The target is a membrane protein from the bacterial family Burkholderiaceae, possibly a single domain of it. Its site combines strands and loops, with hydrophobic side chains and accessible backbone lying beside charged groups.

Target sequence: MPLRSLLRRAANCALAGAIGLAAAPAFARPGIDGVRFDPARTVRYQCDEGKQLTVRYFNSTDNQIAILRLDGKPLLFVSVLTGSGARYAHGAHLWITKGDEGMLEDLTKGENAPPVYANCRAVK

Starting binder, a nanobody: EVQLQESGGGLVQAGGSLRLSCAASGSTFSLYIMGWYRQAPGKQREVVAVISPDGTAGYVDSVKGRFTISRDNAKNTVYLQMNSLKPEDTAVYYCNVDVRPRGRNTEWGKGTLVTVSS

Here is the predicted structure of the unmutated complex.
Amino acid sequence: MPLRSLLRRAANCALAGAIGLAAAPAFARPGIDGVRFDPARTVRYQCDEGKQLTVRYFNSTDNQIAILRLDGKPLLFVSVLTGSGARYAHGAHLWITKGDEGMLEDLTKGENAPPVYANCRAVK
Amino acid sequence: EVQLQESGGGLVQAGGSLRLSCAASGSTFSLYIMGWYRQAPGKQREVVAVISPDGTAGYVDSVKGRFTISRDNAKNTVYLQMNSLKPEDTAVYYCNVDVRPRGRNTEWGKGTLVTVSS
């Protein structure tokens, strides 16, 4: 192949590569300030009183977060320390899970108040 | 284990202000939900305010608009700014981690007394 033909093909590949590659790979995985999360794990829960809750879990090596939709609003819950299972918090809301079970509490209601979403179980 | 020490209480006139501080030990402070609680003599301890690791806060209705909880994760410290104080705010104030159900790291400190005179 003539050298001018190779340079034209390389230039076209470089232009196509620069346009397509620079835009596409940066959006393949969610990330925040250098923390890259695995693809979300979505779990639907059936709770008491006919309530349902969809939770999206995002994990990285050292970070765990969950997105809960409450009153039509997606809220980011951050992982918090716990004795067993997993706990995620946003303001006074606490999403508590162990195995396939969960509950959402409002921490301003006192320890004896019923959960906002009680007896949640993951739907297969 | 988290060790907690409250300070900043005192005697103040109604309508006055106080700022409480809670120094916490431990490298995992930034991972806790922290709360302020209060106990008047002969009454059960009640939640006042809580703050999540990302700085979002929640308040009981009786203190909304008057109290502000904040945290400084670099200093392992939680604050309660109390404005427009009322005699009914008189209590011993405690900070703690807020977990449910309670387990490790739920021991209460000595607290700090706040007295609001009428």
């Amino acid at each position: 192949m003539p050298l001018r033909s190779l340079l034209r093909r390389a230039a076209n590949c470089a232009l196509a590569g620069a346009i397509g590659l620079a835009a596409a790979p940066a959006f393949a995985r969610p990330g925040i300030d250098g923390v890259r999360f695995d693809p979300a794990r979505t779990v639907r829960y059936q709770c008491d009183e006919g309530k349902q809750l969809t939770v999206r879990y995002f994990n990285s090596t050292d970070n765990q977060i969950a997105i809960l939709r409450l009153d039509g609003k997606p809220l980011l819950f951050v992982s918090v320390l716990t004795g067993s299972g997993a706990r995620y918090a946003h303001g006074a809301h606490l999403w508590i899970t162990k195995g396939d079970e969960g509950m959402l509490e409002d921490l301003t209601k006192g320890e004896n108040a019923p959960p906002v979403y009680a007896n949640c179980r993951a739907v297969k | 284990e988290v060790q907690l020490q409250e300070s900043g209480g005192g005697l103040v006139q109604a309508g006055g202000s106080l700022r409480l501080s809670c120094a916490a030990s431990g490298s995992t402070f930034s991972l806790y939900i922290m709360g302020w609680y209060r106990q008047a003599p002969g009454k059960q301890r009640e939640v006042v305010a809580v703050i999540s690791p990302d700085g979002t806060a929640g308040y009981v209705d009786s203190v909304k608009g008057r109290f502000t909880i904040s945290r400084d994760n670099a200093k392992n410290t939680v604050y309660l700014q109390m404005n427009s104080l009322k005699p009914e705010d008189t209590a011993v104030y405690y900070c703690n981690v807020d977990v449910r159900p309670r387990g490790r790291n739920t021991e209460w400190g000595k607290g700090t007394l706040v007295t609001v005179s009428s």

Numbering is sequential along each chain and follows no antibody scheme. All structures and outcomes here are computed, and none has been confirmed by experiment.

The binder's CDR1 loop meets target Val80 and Leu81, CDR2 runs past Val78 and the Gly91–Ala92 turn, and CDR3 reaches Arg87, Glu105 and Leu107. Each candidate is compared with the baseline, the best design so far.

## Candidate 1

Gly58→Asp adds a carboxylate in CDR2, where glycine only grazes target Ala92 and Thr108. In a word, predicted binding is better. Asp58 rests against Ala92 and hydrogen-bonds to its backbone, while binder Ser52 gains contact with target Gly91. A short polar side chain plausibly suits this exposed backbone. The mutation enters the baseline.

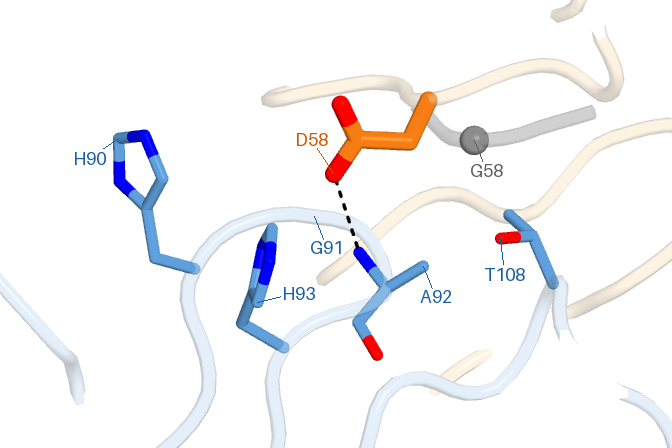
Gly58→Asp beside target Gly91, Ala92 and Thr108, with the old side chain gray, the new one orange and target residues blue. Each close-up shows one of several predicted models, with close polar atoms joined by dashes; the discussion ignores those that don't recur across predictions.

## Candidate 2

In Pro53→Ile + Asp58→Phe + Tyr59→His + Asp98→Glu, binder Pro53 starts against target Val78 and Val80, and Asp58 bonds to Ala92. Tyr59 skims Thr108, and Asp98 skims Arg87, Leu94 and Leu107. Introduced together, these mutations severely compromise predicted affinity. No reliable binding pose emerges. Phenylalanine cannot make aspartate's hydrogen bond, but any of the four could be responsible.

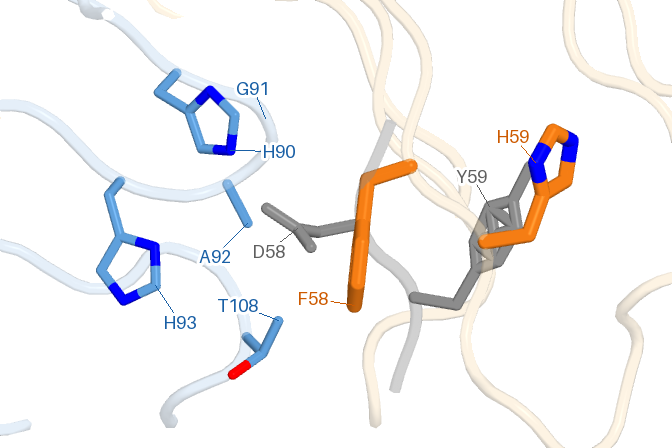
Asp58→Phe and Tyr59→His near target Gly91, Ala92 and Thr108.

## Candidate 3

Ser52→Thr + Asp58→Glu + Tyr59→Phe + Gly103→Arg alters the binder's hydrogen-bond partners for target Gly91 (Ser52) and Ala92 (Asp58). Tyr59 is peripheral, and Gly103 has no steady contact. In silico, the combination should lower affinity sharply. The binder's placement becomes uncertain. An added methyl or methylene may upset closely spaced bonds to the turn, though no mutation is isolated.

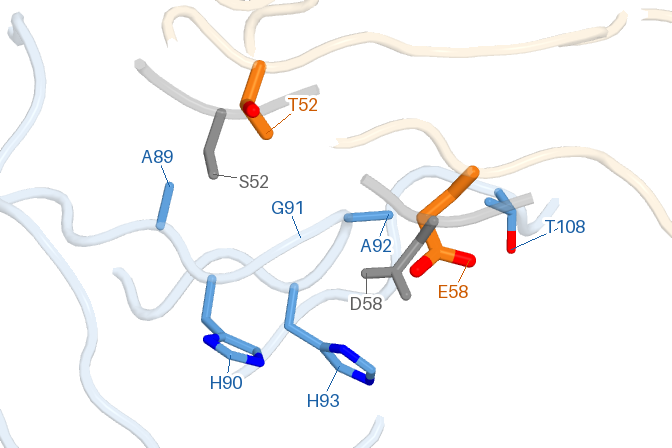
Asp58→Glu and Ser52→Thr beside target Ala89, Gly91 and Ala92.

## Candidate 4

Pro53→Phe + Thr56→Leu + Asp58→Glu + Gly103→Gln enlarges three CDR2 residues, which touch the target's valine pair, His90 and Gly91, and Ala92, respectively. It also gives the non-contacting Gly103 a side chain. In this variant, the modelled interaction is greatly weakened, with no dependable pose. Crowding along CDR2 is one possible cause.

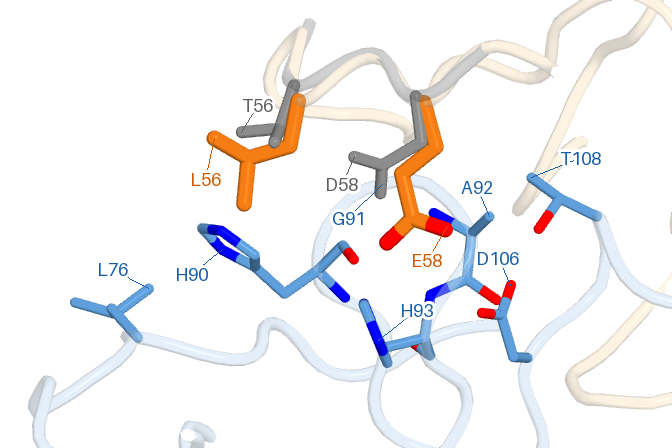
Asp58→Glu and Thr56→Leu, laid onto the earlier design's pose, near target His90, Gly91 and Ala92.

## Candidate 5

Asp54→Glu + Thr56→Met + Asp58→Thr + Gly103→Ala changes the binder residues lying on target Val78, on His90 and Gly91, and on Ala92, along with Gly103 again. The affinity forecast is a steep decline from the baseline. The complex is too uncertain to read for contacts. Like the preceding three candidates, this one replaces Asp58, but the accompanying mutations obscure what that costs.

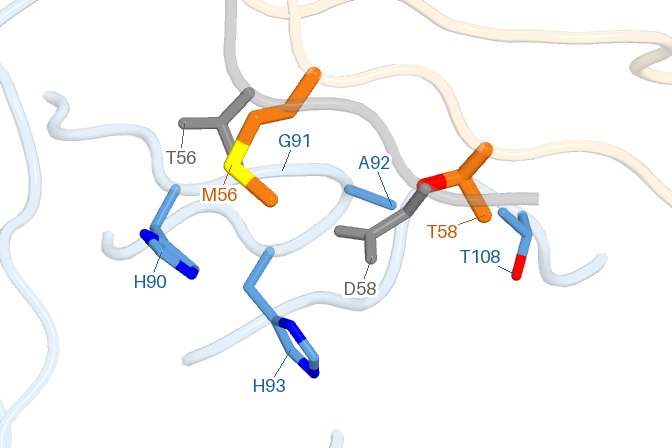
Asp58→Thr and Thr56→Met near target His90, Gly91 and Ala92.

## Candidate 6

Ser52→Ala + Thr56→Ser + Asp58→Gly + Pro101→Ala shrinks four binder residues. In the baseline, Ser52 touches target Ala89 and bonds to Gly91, Thr56 lies against His90 and Gly91, Asp58 bonds to Ala92, and Pro101 has no steady partner. Carrying these mutations, the binder is expected to attach more firmly.

Ala52 and Gly58 keep only light contacts, and Ala101 brushes Arg87. Ser56 now supplies the hydrogen bond to the Gly91 backbone, and framework Val60 settles against target Thr108. Smaller side chains may let CDR2 seat more comfortably, although the credit belongs to the set. Asp58, helpful earlier, is dispensable in this setting. All four mutations are carried forward.

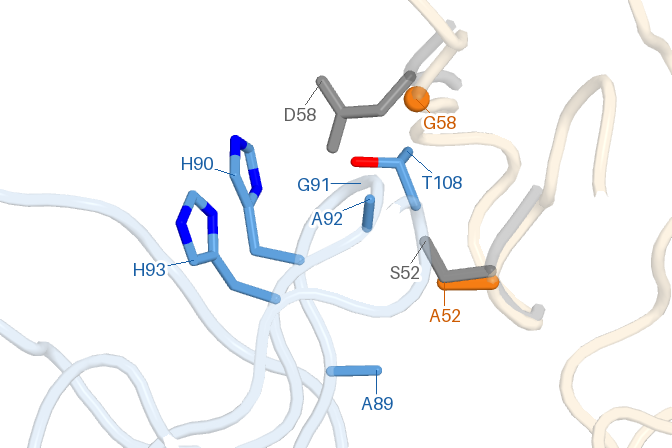
Asp58→Gly and Ser52→Ala beside target Ala89, Gly91 and Ala92.

## Candidate 7

Leu31→Ile + Pro53→Val affects the binder's hold on one target segment. Leu31 touches Leu81 and shares a backbone hydrogen bond with it, while Pro53 covers Val78 and Val80. Summed up briefly, predicted binding is much worse, and no convincing pose is found. Both replacements remain hydrophobic, so the difficulty may be shape: each branches next to the backbone, and valine lacks proline's loop-constraining ring.

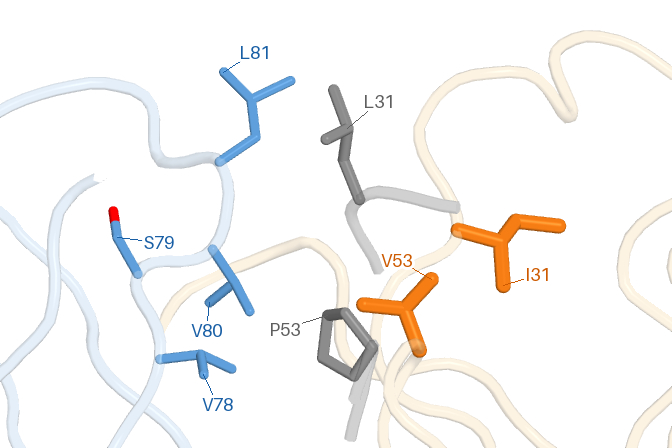
Pro53→Val and Leu31→Ile along target Val78, Val80 and Leu81.

## Candidate 8

Arg102→Ser removes a long, positive CDR3 side chain that only grazes target Arg87. Introduced into the binder, it improves computed affinity. Ser102 lies lightly against Leu81, Thr82 and Gly83, and the backbone of binder Ala101 gains a hydrogen bond to Thr82. Relief of repulsion between the arginines, or simply less bulk, may let the loop approach. Ser102 joins the baseline.

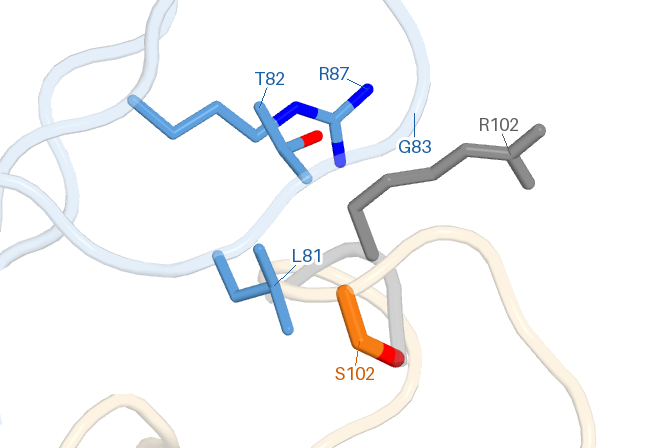
Arg102→Ser near target Leu81, Thr82, Gly83 and Arg87.

## Candidate 9

Gly58→Ala adds a methyl group where the binder skims target Gly91, Ala92 and Thr108. In silico, this should reduce affinity greatly. The binder has no well-defined pose. Because the larger aspartate helped in the starting design, size alone is an inadequate explanation. The remodelled CDR2 may now need glycine's flexibility or close approach, and alanine offers no compensating hydrogen bond.

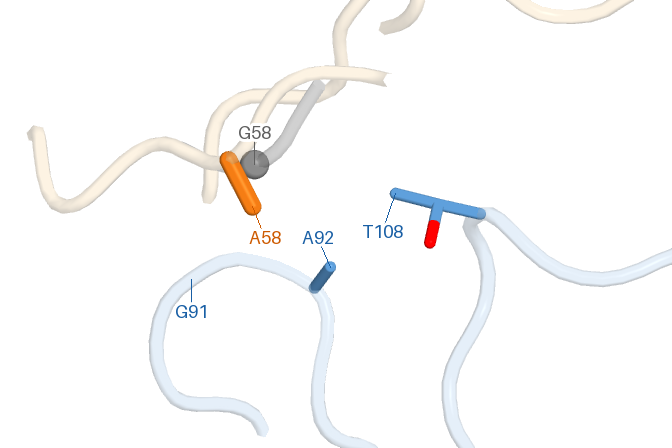
Gly58→Ala beside target Gly91, Ala92 and Thr108.

## Candidate 10

Ala57→Met lengthens a CDR2 residue in faint contact with target Gly91 and Ala92. In this variant, the predicted interaction is much weaker. Met57 makes the same faint contacts, so they do not explain the loss.

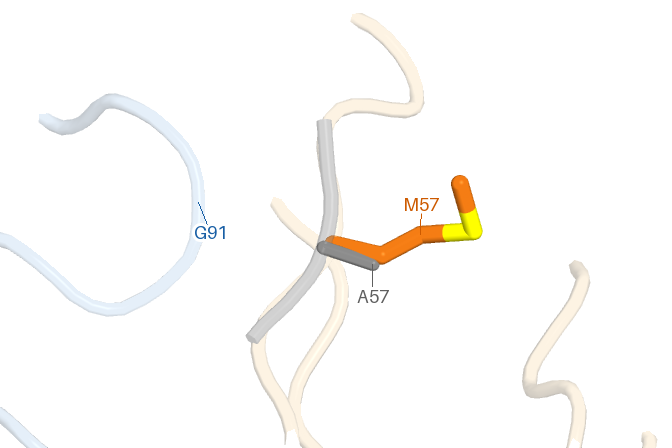
Ala57→Met near target Gly91.

## Candidate 11

Leu31→Ile now appears alone, at the CDR1 residue whose backbone bonds to target Leu81. The affinity forecast is a decline from the baseline. Ile31 touches Leu81 but loses the hydrogen bond, and the bond from binder Ala101 to target Thr82 also disappears. Branching near the main chain probably disturbs the backbone pairing. The milder loss suggests that Pro53→Val contributed in candidate 7, though the baselines differ.

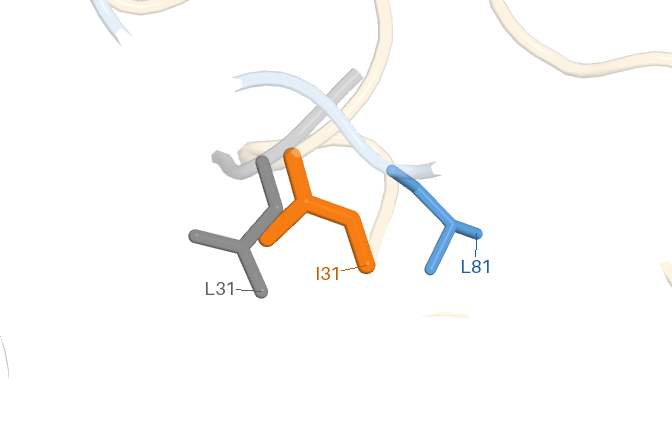
Leu31→Ile beside target Leu81.

## Candidate 12

Asp54→Leu + Val99→Thr replaces a binder acid resting on target Val78 and a CDR3 valine without steady contact. Carrying both, the binder is predicted to attach far less firmly.

Leu54 still touches Val78, and Thr99 finds no partner. Elsewhere, binder Ala52 gains contact with His90 and Asp98 forms a salt bridge with Arg87. However, Leu31 loses its backbone bond to Leu81, and Asp98 and Arg100 lose their respective packing and hydrogen bond with Leu107. The binder appears to shift, trading away contacts that a new salt bridge cannot replace. Either mutation could be the cause.

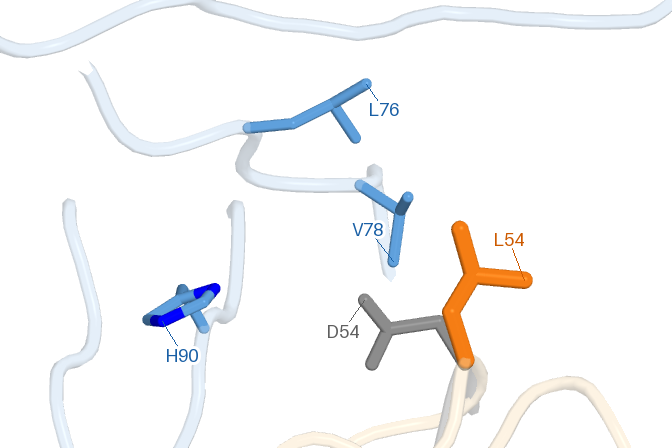
Asp54→Leu near target Leu76, Val78 and His90.

## Candidate 13

Gly58→Asn places an amide in the binder next to target Gly91, Ala92 and Thr108, which glycine only brushes. Put briefly, predicted binding is far worse, and the pose is unresolved. Asparagine resembles the once-helpful aspartate, so either the missing charge matters or, as alanine also suggests, the present loop no longer accepts a side chain here.

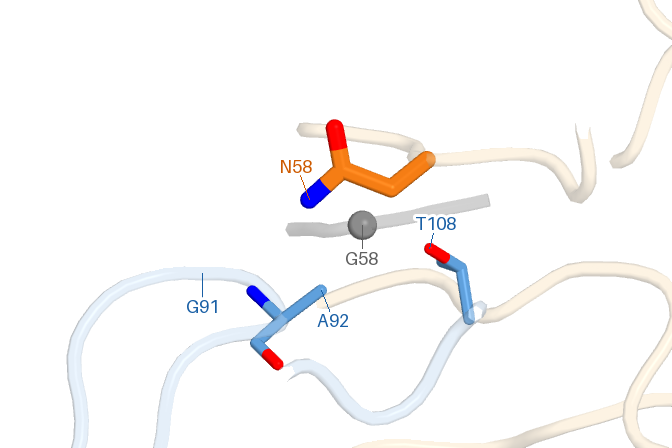
Gly58→Asn beside target Gly91, Ala92 and Thr108.

## Candidate 14

Gly58→Ala + Ser102→Thr adds a methyl at each of two light contacts, one by target Ala92 and the other by Leu81, Thr82 and Gly83. Introduced together, they badly compromise modelled affinity and leave no trustworthy pose. Ala58 alone does likewise, so Thr102 offers no rescue and its own effect is unknown.

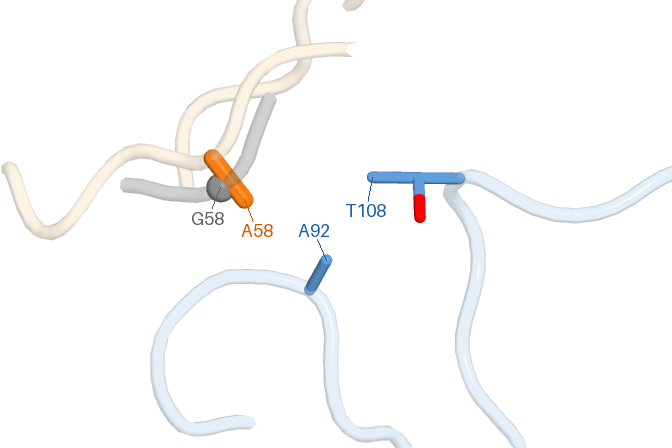
Gly58→Ala near target Ala92 and Thr108.

## Candidate 15

Thr28→Ile + Ser56→Thr + Val99→Leu + Ser102→Gly spans all three binder loops. Thr28 lies on target Leu81, Ser56 touches His90 and bonds to Gly91, Val99 has no steady contact, and Ser102 skims the Thr82 loop. In silico, affinity should fall steeply. No settled pose is available to show why. Earlier baselines accommodate Thr56, so it cannot simply be blamed.

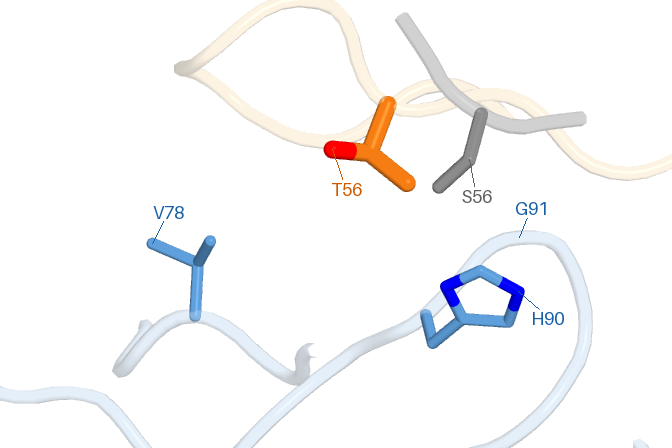
Ser56→Thr near target Val78, His90 and Gly91.

## Candidate 16

Tyr32→Gln + Ile33→Val trims two CDR1 residues. Tyr32 lies against target Leu81, and Ile33 touches Val80, Ala89 and Leu107. In this variant, the predicted interaction is strengthened. Gln32 only brushes Leu81, and Val33 retains just the Val80 contact. These sparser contacts do not explain the gain, although less bulk may help neighbouring residues seat. Both mutations are kept.

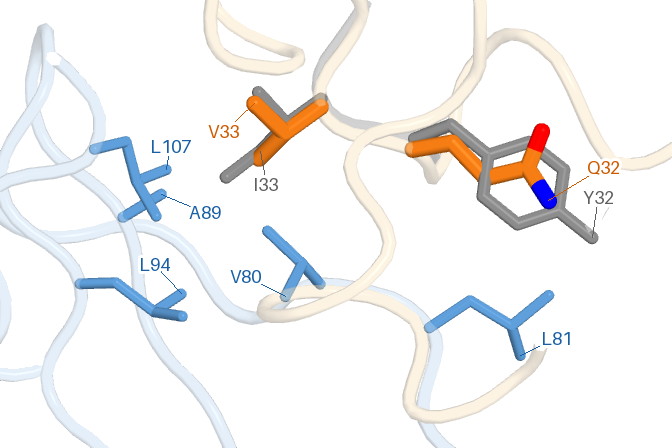
Ile33→Val and Tyr32→Gln near target Val80, Leu81, Ala89 and Leu107.

## The resulting design

Candidate 16 is the best overall, with a confidently modelled interface and predicted binding far better than at the start. It carries Tyr32→Gln + Ile33→Val + Ser52→Ala + Thr56→Ser + Pro101→Ala + Arg102→Ser, and position 58 is glycine again.

Final sequence: EVQLQESGGGLVQAGGSLRLSCAASGSTFSLQVMGWYRQAPGKQREVVAVIAPDGSAGYVDSVKGRFTISRDNAKNTVYLQMNSLKPEDTAVYYCNVDVRASGRNTEWGKGTLVTVSS

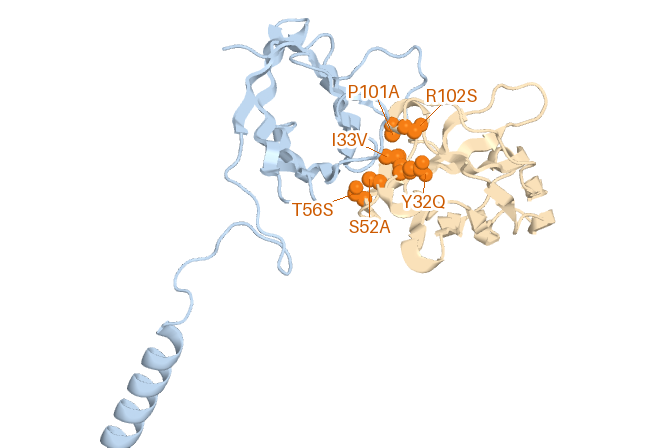
The whole final complex, with the target pale blue, the binder pale orange and side chains that differ from the start as orange spheres.

## What the target wants

The predictions favor compact side chains and hydrogen bonds to the target's backbone. In CDR1, Leu31 pairs with the backbone of target Leu81, Thr28 touches that residue, and Val33 covers Val80. In CDR2, Pro53 lies over Val78 and Val80 with Asp54 alongside, while small residues line the turn: Ala52 against Ala89, Ser56 bonding to Gly91, and Ala57 and Gly58 close by.

The binder's Val47, Val50 and Val60 provide nonpolar cover for target Ala92, Leu107 and Thr108. In CDR3, Asp98 touches Leu107 and Ala101 touches Leu94. Arg100 forms a salt bridge with Glu105 and hydrogen bonds with Arg87, Leu107 and Lys109, which argues for a long cationic side chain, though no candidate tests it. At position 102, near target Arg87, serine is preferred to arginine.

The predictions disfavor isoleucine at 31, methionine at 57 and, once CDR2 is trimmed, alanine or asparagine at 58. Replacing Pro53 or enlarging other CDR2 residues also looks risky, although that evidence comes mostly from combined mutations.